Substitutions in a minibinder against an NTF2 fold immunity protein

The target was the NTF2 fold immunity protein from Shewanella woodyi.

Target sequence: MHEGVLKLNNFIISMNEWELESHSLLIQNSDDKTKNVVRDKLDIIFDLFCTKKVRKHGRQTSLSCGNPPEYSPCEVILEYHQENKKLVIYTQQKVGIENKFRYTLVYKNEIWLVDRKESYDEWDDKWEGRSL

Starting minibinder: QAFHYDIDKAVFYLKKLAFKNGLKSKKKLEKIVDELVDLLERFNAGDESAVKPLEEFFKKHGDPPEAFYTYH

Predicted complex (target, then binder):
Amino acid sequence: MHEGVLKLNNFIISMNEWELESHSLLIQNSDDKTKNVVRDKLDIIFDLFCTKKVRKHGRQTSLSCGNPPEYSPCEVILEYHQENKKLVIYTQQKVGIENKFRYTLVYKNEIWLVDRKESYDEWDDKWEGRSL
Amino acid sequence: QAFHYDIDKAVFYLKKLAFKNGLKSKKKLEKIVDELVDLLERFNAGDESAVKPLEEFFKKHGDPPEAFYTYH
Repeated sequence: MHEGVLKLNNFIISMNEWELESHSLLIQNSDDKTKNVVRDKLDIIFDLFCTKKVRKHGRQTSLSCGNPPEYSPCEVILEYHQENKKLVIYTQQKVGIENKFRYTLVYKNEIWLVDRKESYDEWDDKWEGRSL
Repeated sequence: QAFHYDIDKAVFYLKKLAFKNGLKSKKKLEKIVDELVDLLERFNAGDESAVKPLEEFFKKHGDPPEAFYTYH
């Protein structure tokens, strides 16, 4: 299995676990202390799996999580294409609204990192940017 | 109560559901999307008058899952 595909699969598993735990905590109590705990855990995941860039309106700010989670271990890799230090991976969500996603990973410092995510819009036949 | 809806995710959910259910008219879709956006913006701003219309909207068009909640 391509190392970048393995990285994405592990990111999806980590995000699934984060969503499940964070939804459980936040639905019961969404005070600032609880938000900071769940954000700190999300920051650890992003530090490990993602490129270091400012994601102003991303999940680290919104703390979007719920049931069913957007990330699931059932998400299927459809295909992937590497060109140089860039890897594009297409996936099919199997839960929720069953989106198709397109992830872009970049190779830096001998590791693959998740850089961005897009979802497919059937109405306009185009890929639109999504937060991780 | 302490949550808001993620409007972008809710709109994508609605568009995906409408596509799966066979809606063909982009003009009809745009009207439905505009209604959802108006209701969600009012709900997220704390406008209590949007609560009941939003409930009726979801009964008619389908509930978004809880995954659309945000906790800013």

All structures and binding effects here were computed rather than measured, and may be mistaken.

The first mutant was K9R/F19M. In the binder's first helix, K9 formed a salt bridge with target E70 and a hydrogen bond with S64, close to the like-charged R59, while F19 lay against target E122 and W123. The pair was predicted to be tolerated, leaving the parent in place. R9 kept the lysine's partners but also approached target R130, and M19 covered the same residues as the ring, so the chemistry changed little.

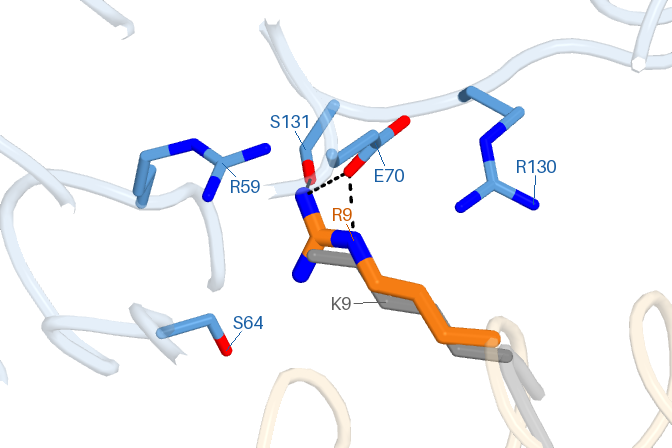
K9R near target R59, S64, E70 and R130, with the old side chain gray, the new one orange and target residues blue. In every panel, a dashed line is a polar contact in that particular model; the text goes by what most predictions agree on, which may be fewer bonds.

K24R/E66K altered two binder loops. K24 only grazed target W123, whereas E66 rested on target H23 and hydrogen-bonded to it. The calculation neither favored nor disfavored the mutant. R24 stayed peripheral and K66 merely brushed target G66, N67 and P68, suggesting that the glutamate's bond had been worth little.

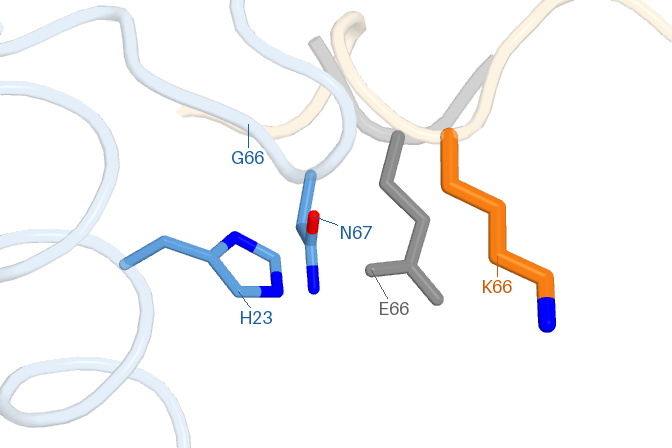
E66K with target H23, G66 and N67.

A18P replaced a first-helix alanine that scarcely reached target W123. It was predicted to be severely damaging. No reliable pose emerged, so contacts could not be assessed. Proline lacks the amide hydrogen a helix needs, and probably distorted the segment that presents binder K15, K16 and F19.

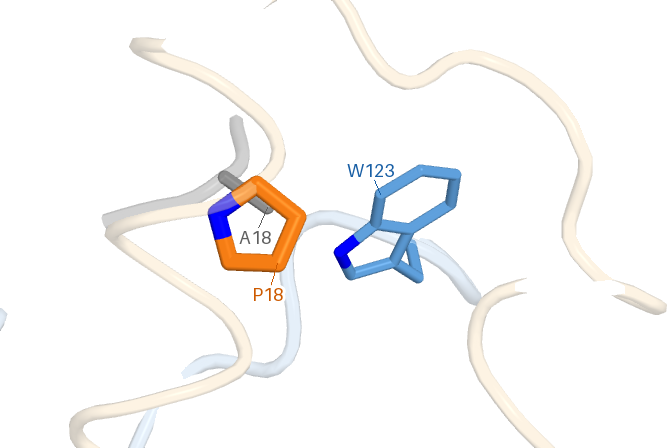
A18P beside target W123.

A67N fell in the binder's strand, where the alanine backbone hydrogen-bonded to target S64. Predicted binding was essentially unchanged. The asparagine instead lay against target G66 and bonded to the P68 backbone, apparently an even exchange.

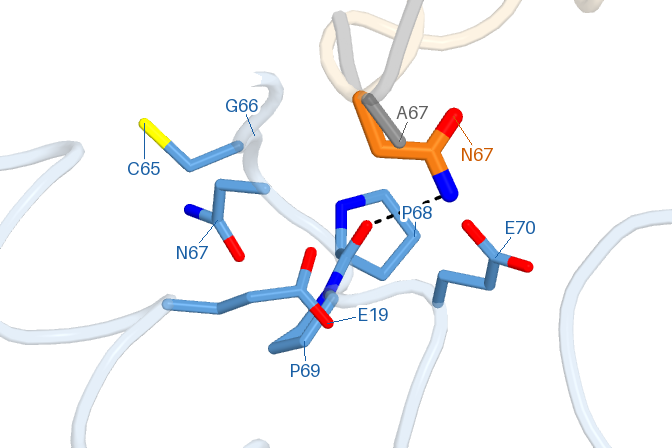
A67N with target G66, N67 and P68.

D6S changed a binder loop residue on the fringe of target S64. This was predicted to be tolerated. Serine made no persistent contact, and the aspartate had probably offered little to lose.

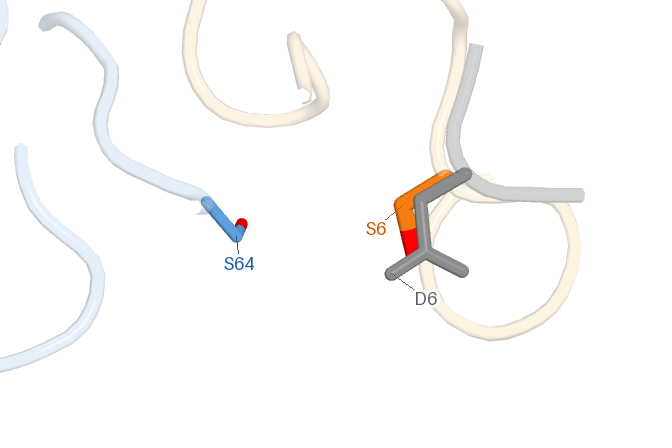
D6S beside target S64.

D6Q/L29I changed that same aspartate together with a second-helix leucine resting on target W123. The mutant was a poorer predicted binder. Q6 hydrogen-bonded to target S64 and I29 still met W123, but binder Y69 and Y71 lost their backbone bonds to target S64 and S62. The C-terminal segment may have loosened, though neither substitution could be singled out.

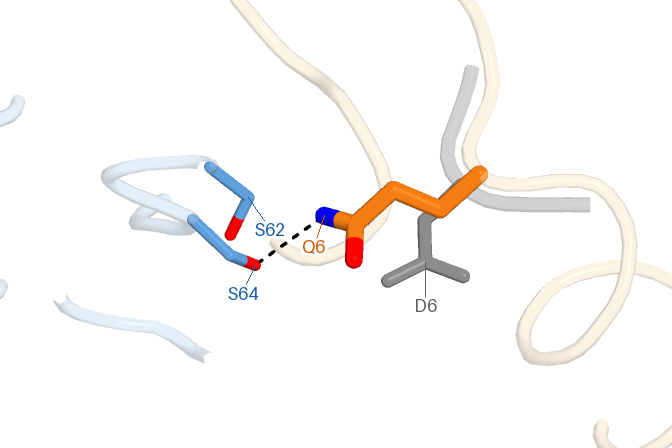
D6Q with target S62 and S64.

T70N replaced a threonine in the binder's tail that sat against target S62. The calculation showed no real preference. Asparagine made only glancing contact with S62, and the binder Y69 backbone bond to target S64 disappeared, so neither interaction seemed essential.

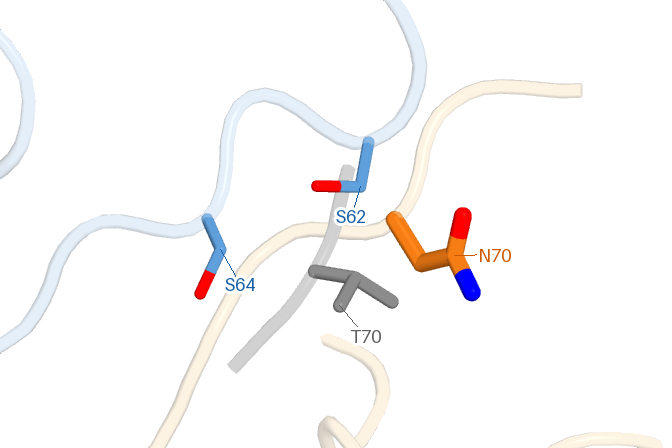
T70N with target S62 and S64.

In K20M/Y69V, the binder's helical K20 had formed a salt bridge with target E98, and its strand residue Y69 a backbone bond with target S64. The pair was predicted to be tolerated. M20 settled against target I97, while V69 had no stable partner. New hydrophobic contact may have offset the losses, or the old contacts may have mattered little.

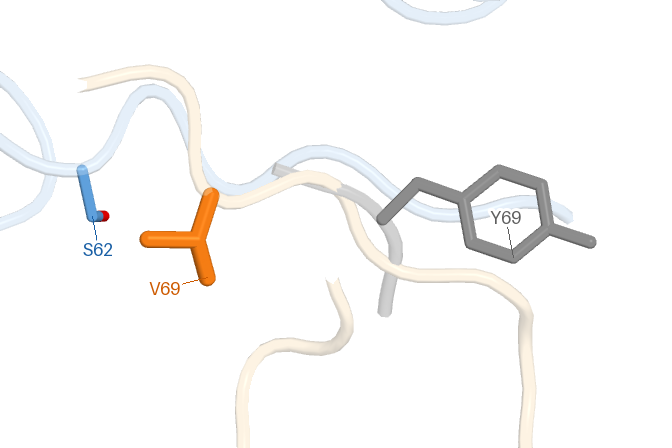
Y69V near target S62, with the old binder superimposed on the new pose.

F19Y added a hydroxyl to the binder ring lying on target E122 and W123. It was neutral in the calculation. Tyrosine met both residues, presumably because the same ring did the work.

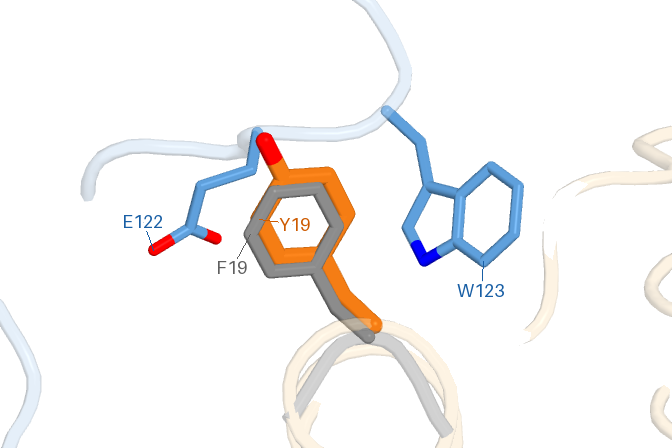
F19Y against target E122 and W123.

F12Q replaced a first-helix phenylalanine that lay against target D121 and R130. It was favored by the calculation and became the parent. Glutamine retained contact with R130, reached target I97 and hydrogen-bonded to N99. Binder D8 also gained a salt bridge with target R130, and binder D6 a hydrogen bond with target S64. An amide probably suited this largely polar patch better than a ring unable to satisfy its hydrogen-bonding groups.

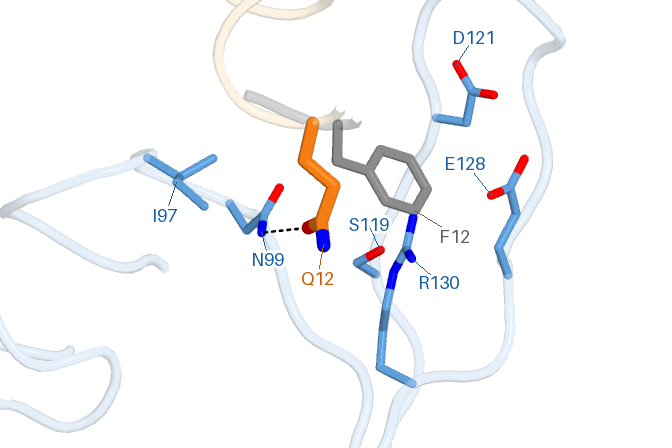
F12Q among target I97, N99, D121 and R130.

On that background, F19L revisited the binder's contact with target E122 and W123. It was predicted to bind about as well as the parent. Leucine preserved both contacts, as methionine and tyrosine had, implying that the position needed no aromatic ring.

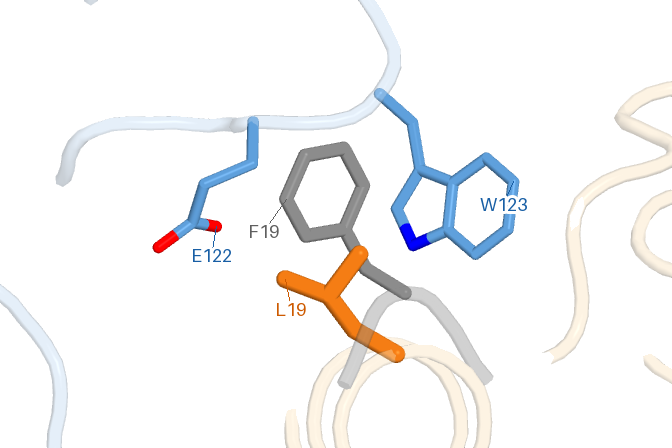
F19L against target E122 and W123.

A2I enlarged a residue near the binder's N-terminus that just reached target S30. The substitution was predicted to be tolerated. Isoleucine only skimmed target I27, probably too lightly for its added hydrophobic surface to count.

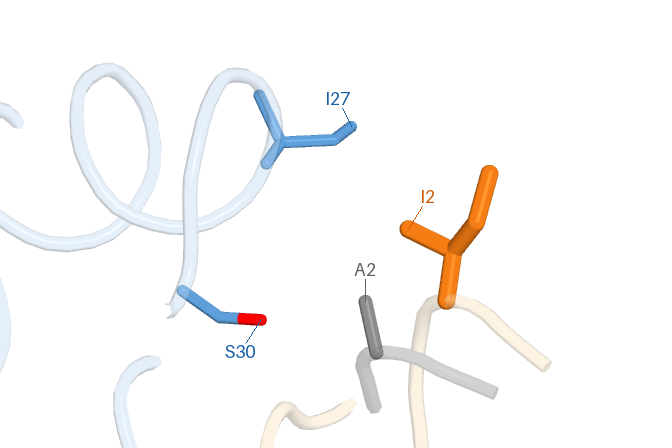
A2I near target I27 and S30.

D6P/A67L came next. In this parent, binder D6 hydrogen-bonded to target S64, while A67 lightly touched target G66 and N67. The calculation disfavored the pair. P6 had no lasting contact, L67 only brushed target S64, C65 and G66, and binder K9 no longer packed against target E70 or I97. A stiffened loop or a bulkier strand residue could each have shifted the fit, and their effects were not separated.

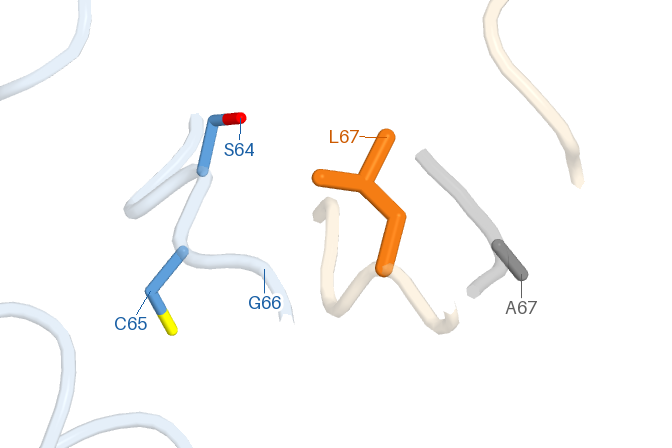
A67L near target S64, C65 and G66, with the old binder superimposed on the new pose.

Y13M/E66Q combined changes at binder Y13, which rested on target I97 from the first helix, and E66, which now barely reached target N67 and P68. The mutant was a better predicted binder and became the parent, carrying F12Q with it. M13 stayed on I97. Q66 fitted against target P68 and G96 and hydrogen-bonded to the backbones of P68, P69 and I97. Binder P65 also reached target I97, and binder Q12 bonded to target S119. Unlike glutamate, glutamine can donate hydrogen bonds to backbone carbonyls, which plausibly helped, although this mutant alone could not divide the credit.

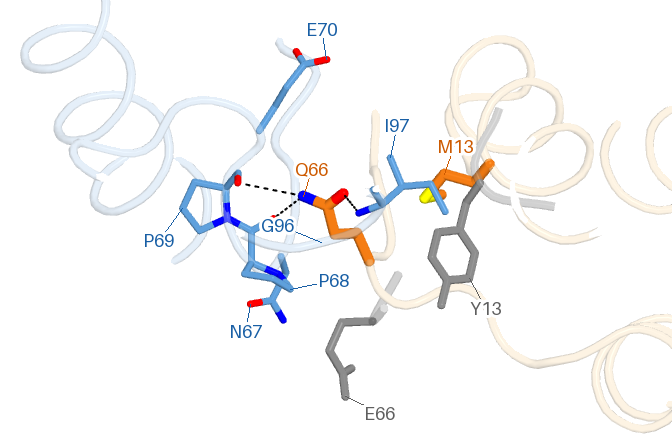
E66Q and Y13M with target P68, P69, G96 and I97.

Y71F removed the hydroxyl from a binder tail residue that contacted target L26, S30 and K35 and paired with the S62 backbone. Predicted binding hardly moved, and the parent was retained. Phenylalanine lay on target L26 and I27 and kept the backbone bond, so the hydroxyl appeared dispensable.

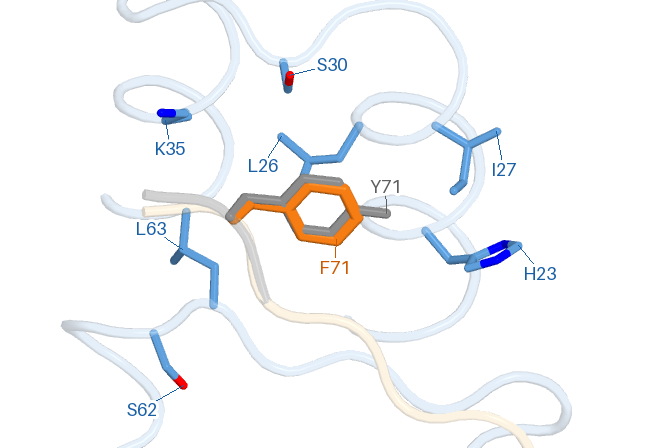
Y71F with target L26, I27, S30, K35 and S62.

K9Y/T70S replaced the binder lysine that bridged to target E70 near R59, and the threonine resting on target S62 and S64. The pair was predicted to be tolerated. Y9 hydrogen-bonded to both R59 and E70, whereas S70 barely met either serine. Giving up the salt bridge may have been balanced by new bonds and relief of repulsion from R59.

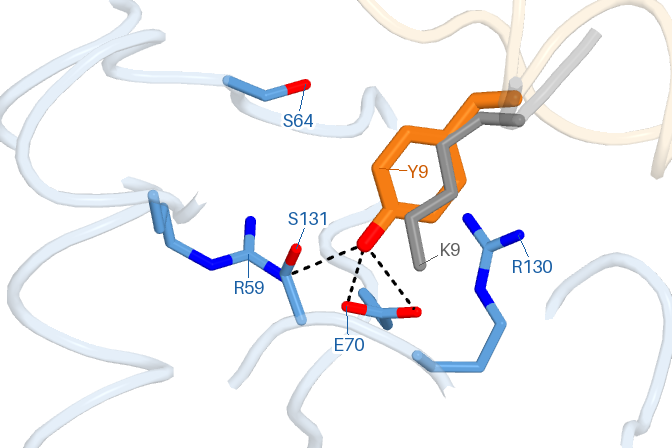
K9Y with target R59, S64 and E70.

Q66E/Y71F restored the glutamate in place of binder Q66, with its bonds to the target P68, P69 and I97 backbones, and again changed the tyrosine lying on target L26, S30 and K35. The mutant was predicted to be damaging. F71 kept its backbone bond to target S62, but E66 only grazed target H23, G66 and N67, and binder P65 left target G96 and I97. Since Y71F alone had been neutral, the loss pointed to Q66E, probably because a carboxylate could not replace the amide's hydrogen bonds.

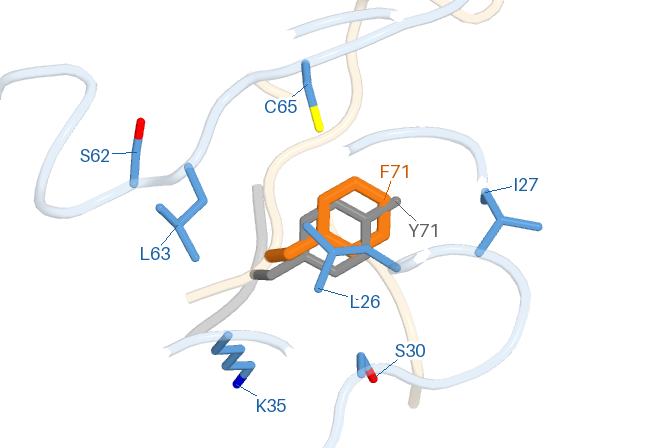
Y71F with target L26, I27, S62 and C65.

The best design overall was F12Q/Y13M/E66Q, a far better predicted binder than the start, with a confidently modelled interface.

Final minibinder: QAFHYDIDKAVQMLKKLAFKNGLKSKKKLEKIVDELVDLLERFNAGDESAVKPLEEFFKKHGDPPQAFYTYH

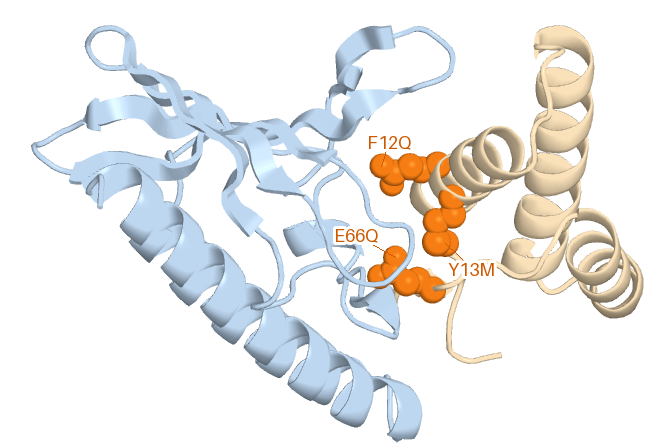
The final complex, with the target pale blue, the binder pale orange and side chains that differ from the start shown as orange spheres.

For this target, the predictions favored glutamine at two binder positions: 12, beside target S119 and R130, and 66, against the backbone of target P68, P69 and I97. Around these, binder M13, L17 and P65 covered target I97, while F19, L23 and L29 gathered on target W123. Position 19 accepted every sizeable hydrophobic residue tried. Binder D8, K15, K16 and K26 formed salt bridges with target R130, D121, E122 and D124, respectively, though their importance went untested. Binder A67, Y69 and Y71 paired through their backbones with target N67, C65 and S62, and either tyrosine or phenylalanine served at 71. Positions 2, 9 and 70 were permissive among the residues tried.

The predictions argued most strongly against proline at position 18 in the first helix, and also against phenylalanine at 12 and glutamate at 66. Lysine at 66 offered no predicted gain over glutamate. D6Q/L29I and D6P/A67L were disfavored as pairs, with the responsible substitutions unresolved.